# Changing a minibinder against a RelE/ParE family toxin

The target is a type II toxin-antitoxin system RelE/ParE family toxin from *Nitrospirillum amazonense*.

Target sequence: MLNLYFLPVAQSEIEAARQWYDDQLPDLGTRFLIAVDGVLARIQENPQQFPVVRAVSRRAIINGFPYALYFKVSGGNVYVTGCVHMRRHPRRWRR

Starting binder sequence: MKQEEFIKELKRIVKKVKEKGEVDEESYKELDKLFESGSPIGFMLFVNLLRKEGLENVEVSEEIYKKLYKYNKKFLRLKRKLR

The predicted pose of the binder on its target:
Amino acid sequence: MLNLYFLPVAQSEIEAARQWYDDQLPDLGTRFLIAVDGVLARIQENPQQFPVVRAVSRRAIINGFPYALYFKVSGGNVYVTGCVHMRRHPRRWRR
Amino acid sequence: MKQEEFIKELKRIVKKVKEKGEVDEESYKELDKLFESGSPIGFMLFVNLLRKEGLENVEVSEEIYKKLYKYNKKFLRLKRKLR
Repeated sequence: MLNLYFLPVAQSEIEAARQWYDDQLPDLGTRFLIAVDGVLARIQENPQQFPVVRAVSRRAIINGFPYALYFKVSGGNVYVTGCVHMRRHPRRWRR
Repeated sequence: MKQEEFIKELKRIVKKVKEKGEVDEESYKELDKLFESGSPIGFMLFVNLLRKEGLENVEVSEEIYKKLYKYNKKFLRLKRKLR
């Protein structure tokens, strides 16, 4: 199982999403983090199950939420590089 | 460890920390065991559960903070008590 690290921007994006969901309904931010946890476990077990979307970056959709984790594998480690809302601003990915 | 069991244990520890008003050595040892066997995002989950109970009411010594830092090097920060 690979070691996993978060870049500062990814940490900030996960926290922002968590806060936004907690503002919507009680426990929703916690449910978001639990979903993130599930995807992280799958990434650590087999990162190749997730498609490459840009150069060496891979994308894993967070089950039950319109967010995706972006990550890369380097030197036998997983680096989570982002946590971005899908479809709200498609221009960030269509450029 | 199953995610449901992990969450149940984490909630139990959070309740004890809230009742004590601090992350003491006993709580640290329980967290350490749980985080080593569990989620890479476990410390963030722990802080989030504490936030619902009021983070300003929970203190941690510098020593215990340093021990926990390995689980969340760049993540959320607990309020530390200066010594």

All structures and outcomes here are computed predictions, untested by experiment.

## Trial 1: Asn48His

Does changing the binder by Asn48His hurt its predicted binding?

Result: No, it is predicted to help, and the variant becomes the running best. In binder helix 3, Asn48 hydrogen-bonds to target Arg18 and Thr30 and rests against Arg18 and Leu33. Histidine keeps these contacts, adds packing against target Asp22, Gly29 and Thr30, and bonds to the Thr30 backbone. Its polar ring probably fills the site better while preserving the hydrogen bonds.

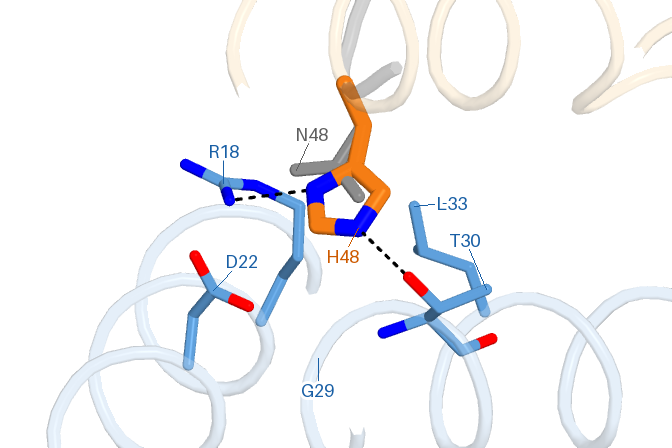
Binder Asn48His, with the old side chain gray, the new one orange, and target Arg18, Asp22, Gly29, Thr30 and Leu33 blue. Throughout, dashed lines are the polar contacts of just the one model drawn; the text follows the consensus of the predictions, so the two can differ.

## Trial 2: Ser39Ile, Leu45Lys and Lys73Ile

Is the Ser39Ile, Leu45Lys and Lys73Ile variant expected to bind worse?

Result: Yes, far worse, with no reliable bound arrangement predicted. In the running best, binder loop residue Ser39 hydrogen-bonds to target Asp37, Leu45 in helix 3 touches target Leu33, and Lys73 in helix 4 has no lasting contact. Losing a hydrogen bond or placing a charge beside leucine could each be costly.

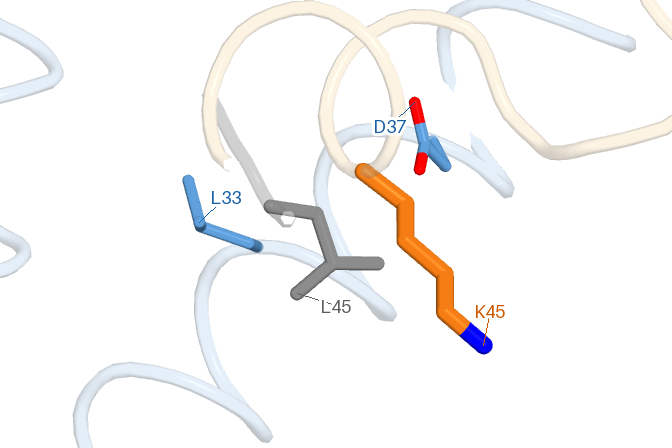
Binder Leu45Lys with target Leu33 and Asp37.

## Trial 3: His48Arg and Arg51Ala

Would the His48Arg and Arg51Ala variant bind better or worse than the running best?

Result: Far worse, in the prediction, and its placement is uncertain. Arginine at binder position 48 may be repelled by target Arg18, which histidine bonds to. Binder Arg51, also in helix 3, already lies near that positive charge but forms a salt bridge with target Glu15, which alanine cannot replace.

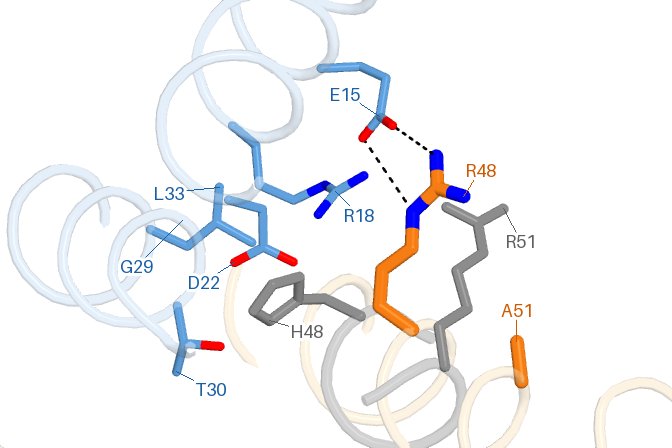
Binder His48Arg and Arg51Ala with target Glu15, Arg18, Asp22 and Thr30.

## Trial 4: Ile41Pro, His48Phe and Phe75Trp

Do Ile41Pro, His48Phe and Phe75Trp improve binding, or are they a liability?

Result: Together they are a large predicted liability, leaving no dependable complex. Proline may distort the binder loop where Ile41 meets target Val36, Asp37 and Leu40. Phenylalanine lacks the hydrogen-bonding groups of binder His48, and tryptophan may crowd the spot where loop residue Phe75 meets target Phe6 and Gln11. These effects cannot be separated.

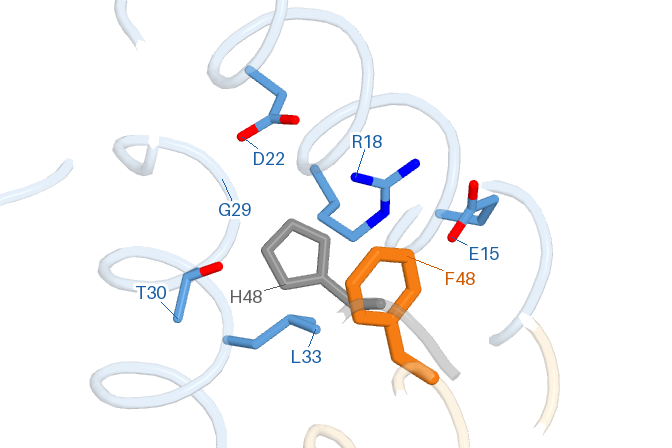
Binder His48Phe with target Arg18, Asp22, Thr30 and Leu33.

## Trial 5: His48Gln and Phe75Gly

Does binding survive His48Gln and Phe75Gly intact?

Result: Yes, predicted binding improves, and both changes enter the running best. Binder Gln48 packs less widely than histidine but hydrogen-bonds to target Asp22 as well as Arg18 and Thr30. Binder Gly75 trades ring packing for a backbone hydrogen bond to target Gln11, while binder Ile7 loses target Ile34. Glutamine's amide, both donor and acceptor, plausibly suits its oppositely charged neighbours, though either change could supply the gain.

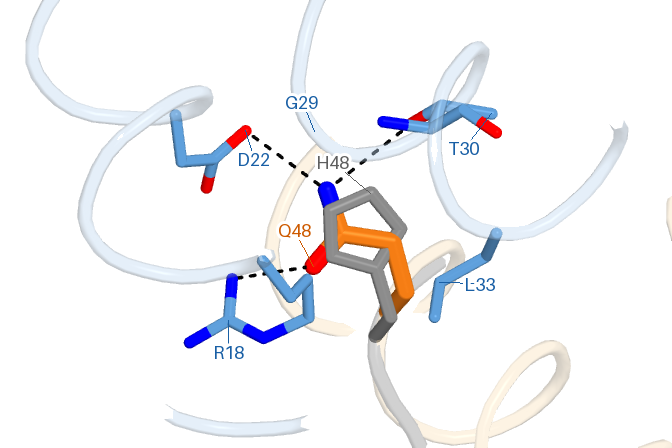
Binder His48Gln with target Arg18, Asp22, Thr30 and Leu33.

## Trial 6: Pro40Arg

How does the Pro40Arg variant fare compared with the running best?

Result: It is predicted to fare worse. Binder loop residue Pro40 lies against target Leu4, Leu40 and Gln44. Arginine keeps these partners, reaches target Ala41 and forms a salt bridge with Asp37, so the contacts do not explain the decline. Proline's rigidity may help shape the loop.

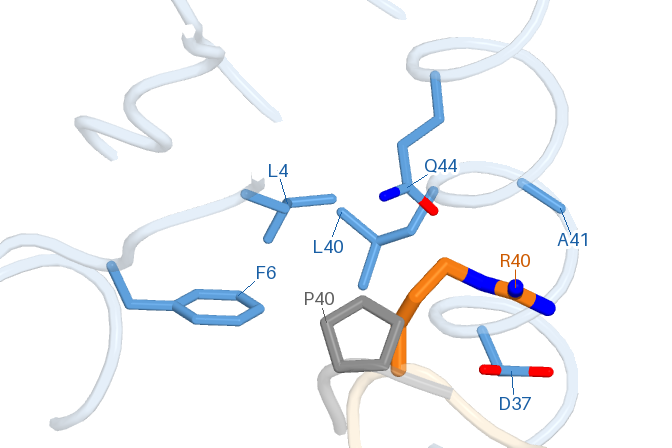
Binder Pro40Arg with target Leu4, Asp37, Leu40, Ala41 and Gln44.

## Trial 7: Leu49His, Lys52Arg and Gly75Met

Do Leu49His, Lys52Arg and Gly75Met hurt binding?

Result: No, their computed effect is essentially neutral, and they are not kept. In binder helix 3, position 49 only grazes target Thr30 with either side chain. Lys52 pairs with target Asp22 and bonds to the Pro26 backbone, whereas arginine pairs with target Asp27. Binder Met75 replaces a backbone bond to target Gln11 with packing. These exchanges, plus shifted contacts at binder Pro40 and Ile41, seem to balance.

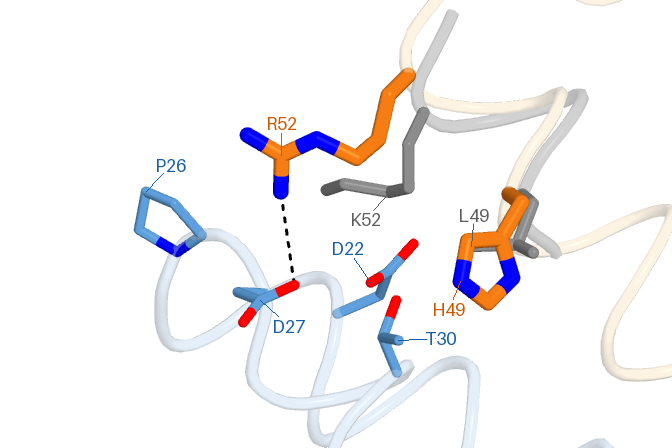
Binder Lys52Arg and Leu49His with target Asp22, Pro26, Asp27 and Thr30.

## Trial 8: Met44Ile

Is the Met44Ile variant expected to bind worse?

Result: Yes, far worse, and no convincing binding mode is predicted. Met44, in binder helix 3, sits against target Ile14 and Leu33. Isoleucine is also hydrophobic, so shape is the likely problem: its shorter, branched side chain may not reach where flexible methionine does.

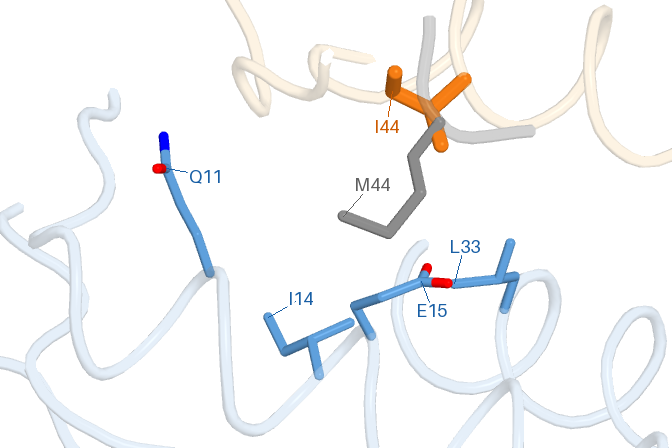
Binder Met44Ile with target Gln11, Ile14, Glu15 and Leu33.

## Trial 9: Leu76Phe

Would the Leu76Phe variant bind better or worse than the running best?

Result: Neither; predicted binding is about the same, so leucine stays. In a binder loop, the Leu76 backbone hydrogen-bonds to target Gln11. Phenylalanine instead leans on target Phe6 and Ile14, while binder Pro40 and Ile41 gain hydrophobic contacts. The added packing may merely offset the lost bond.

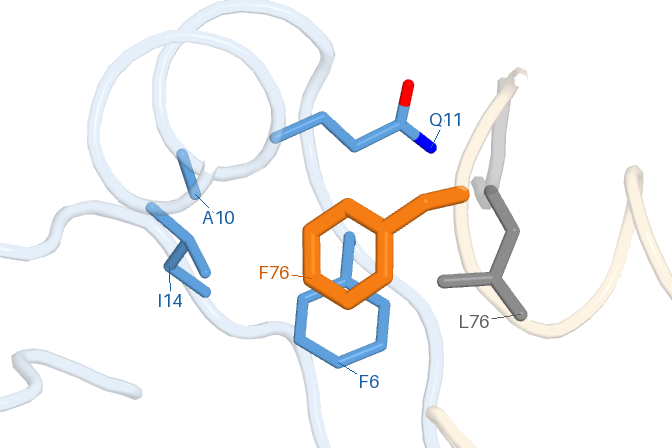
Binder Leu76Phe with target Phe6, Ala10, Gln11 and Ile14.

## Trial 10: Gln48Lys and Arg51Asn

Do Gln48Lys and Arg51Asn improve binding, or are they a liability?

Result: They are a severe predicted liability, and the binder cannot be placed reliably. Unlike binder Gln48, lysine cannot accept a hydrogen bond from target Arg18, and may repel it. Asparagine also gives up the salt bridge from binder Arg51 to target Glu15.

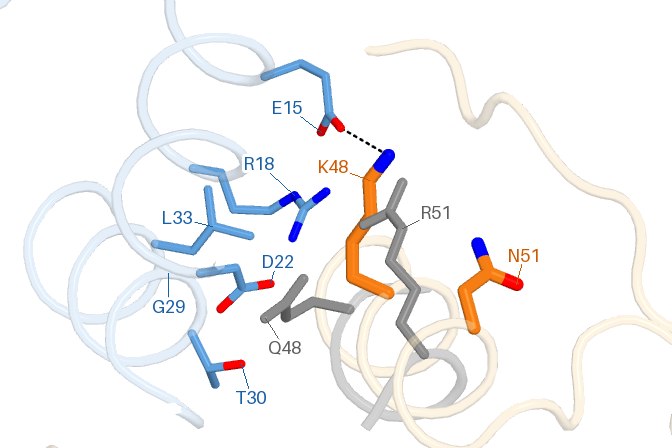
Binder Gln48Lys and Arg51Asn with target Glu15, Arg18, Asp22 and Thr30.

## Trial 11: Leu45Trp and Gln48Met

Does binding survive Leu45Trp and Gln48Met intact?

Result: No, modelled binding weakens greatly, with no trustworthy complex. Binder Leu45 fits against target Leu33 and Asp37, where tryptophan may be too bulky. Methionine resembles binder Gln48 in length but lacks the amide that bonds to target Arg18, Asp22 and Thr30. Either change could be responsible.

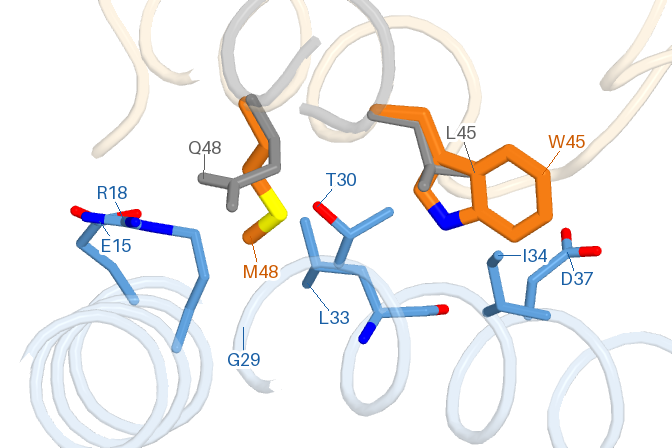
Binder Gln48Met and Leu45Trp, overlaid on the earlier design's pose, with target Arg18, Thr30, Leu33 and Asp37.

## Trial 12: Met44Asp and Lys52Tyr

How does the Met44Asp and Lys52Tyr variant fare against the running best?

Result: It is predicted to fare far worse, without a well-defined bound position. Aspartate at binder position 44 would put a charge against hydrophobic target Ile14 and Leu33, while tyrosine forfeits the salt bridge from binder Lys52 to target Asp22. Trial 8 suggests that losing methionine could suffice.

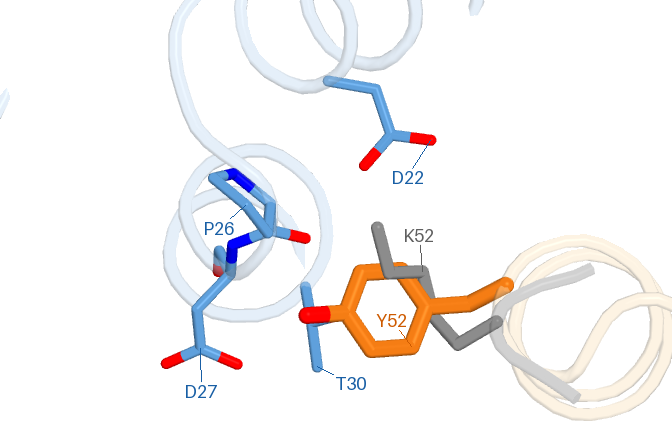
Binder Lys52Tyr, overlaid on the earlier design's pose, with target Asp22, Pro26, Asp27 and Thr30.

## Trial 13: Gln48His and Arg51Ile

Do Gln48His and Arg51Ile hurt binding?

Result: Yes, predicted binding suffers. Binder His48 recovers its earlier contacts but lacks glutamine's hydrogen bond to target Asp22. Binder Ile51 makes no persistent contact, whereas arginine engages target Glu15 and Arg18. Elsewhere, binder Ile7 regains target Ile34 and binder Pro40 loses target Gln44. The lost polar interactions may outweigh the recovered packing.

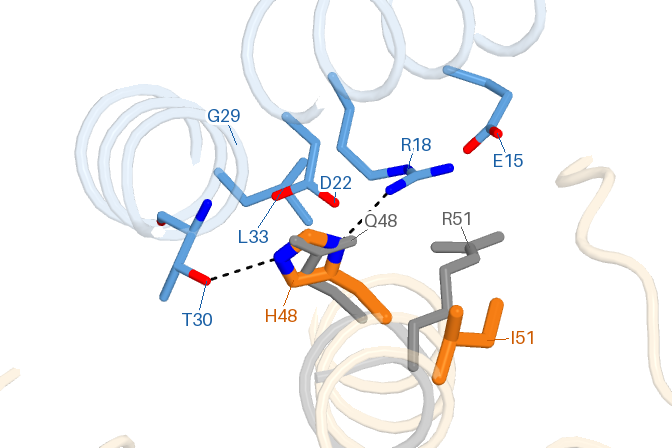
Binder Gln48His and Arg51Ile with target Glu15, Arg18, Asp22 and Thr30.

## Trial 14: Gln48Met and Arg51Gln

Is the Gln48Met and Arg51Gln variant expected to bind worse?

Result: Yes, far worse, and the predicted arrangement is unreliable. Methionine removes the amide at binder position 48, and neutral glutamine at 51 cannot form a salt bridge with target Glu15. Both variants containing Met48 do badly, which suggests a need for hydrogen bonding there, though neither isolates it.

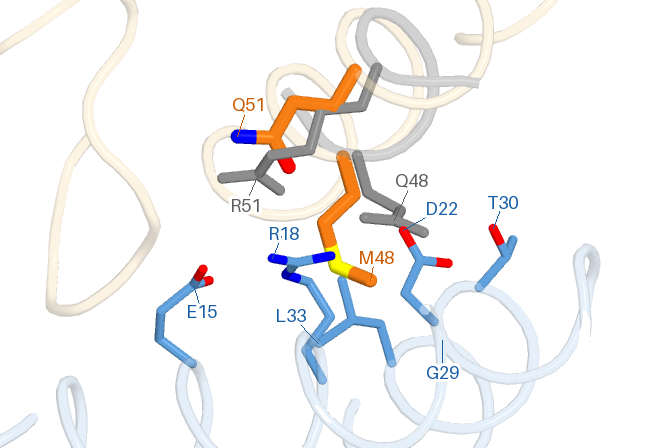
Binder Gln48Met and Arg51Gln, overlaid on the earlier design's pose, with target Glu15, Arg18, Asp22 and Thr30.

## Trial 15: Ser39His, Leu45Ile and Gly75Phe

Would the Ser39His, Leu45Ile and Gly75Phe variant bind better or worse than the running best?

Result: Better, in the prediction, and all three changes are carried forward. Binder His39 keeps serine's hydrogen bond to target Asp37 and also packs against it. Binder Ile45 retains target Leu33 and Asp37, and restored Phe75 exchanges a backbone bond to target Gln11 for packing. Binder Pro40 gains target Phe6 but loses Leu40, while binder Ile41 gains target Phe6 and Leu33. A snugger fit may explain the gain, but no single change can claim it.

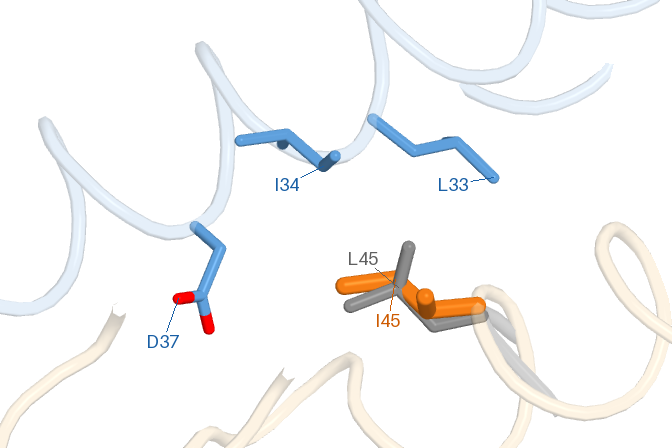
Binder Leu45Ile with target Leu33, Ile34 and Asp37.

## Trial 16: Leu78Val

Does Leu78Val improve binding, or is it a liability?

Result: Neither; it is predicted to be neutral and is not kept. Neither side chain at this binder loop position touches the target consistently, which probably explains the indifference.

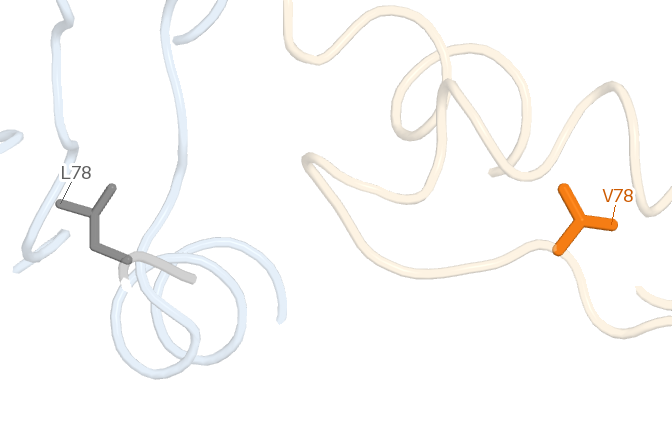
Binder Leu78Val, with the old binder overlaid on the new pose and no target residue near enough to draw.

## The final design

The overall best comes from trial 15. It differs from the start by Ser39His, Leu45Ile and Asn48Gln, and is predicted to bind far better, with a confidently modelled interface.

Final binder sequence: MKQEEFIKELKRIVKKVKEKGEVDEESYKELDKLFESGHPIGFMIFVQLLRKEGLENVEVSEEIYKKLYKYNKKFLRLKRKLR

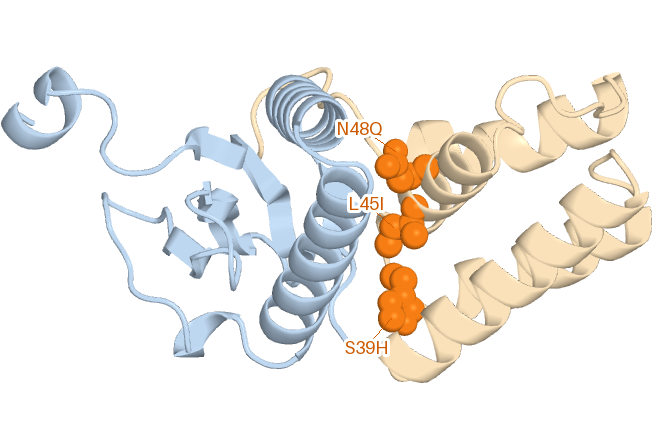
The final complex, with the target pale blue, the binder pale orange and side chains that differ from the start as orange spheres.

## What this target wants from a binder

The predictions favor a hydrophobic centre on binder helix 3: methionine at 44 against target Ile14 and Leu33, and isoleucine or leucine at 45. In the preceding loop they favor Pro40 and Ile41 for packing, with a hydrogen-bond donor such as histidine at 39 facing target Asp37, which binder Gln3 also bonds to.

At binder position 48 they favor a neutral donor and acceptor, glutamine or histidine, facing target Arg18, Asp22 and Thr30. A positive side chain at 52 can pair with target Asp22 or Asp27. Binder Arg51 seems worth keeping, although it is never changed alone and its salt bridge is absent from the final model. Binder positions 49, 75, 76 and 78 appear more tolerant.

The predictions argue against replacing binder Met44 or Pro40, even with a similarly hydrophobic residue in the first case or one that adds contacts in the second. Less directly, through combined changes, they disfavor positive or purely hydrophobic side chains at 48 and charged or very bulky ones at 45.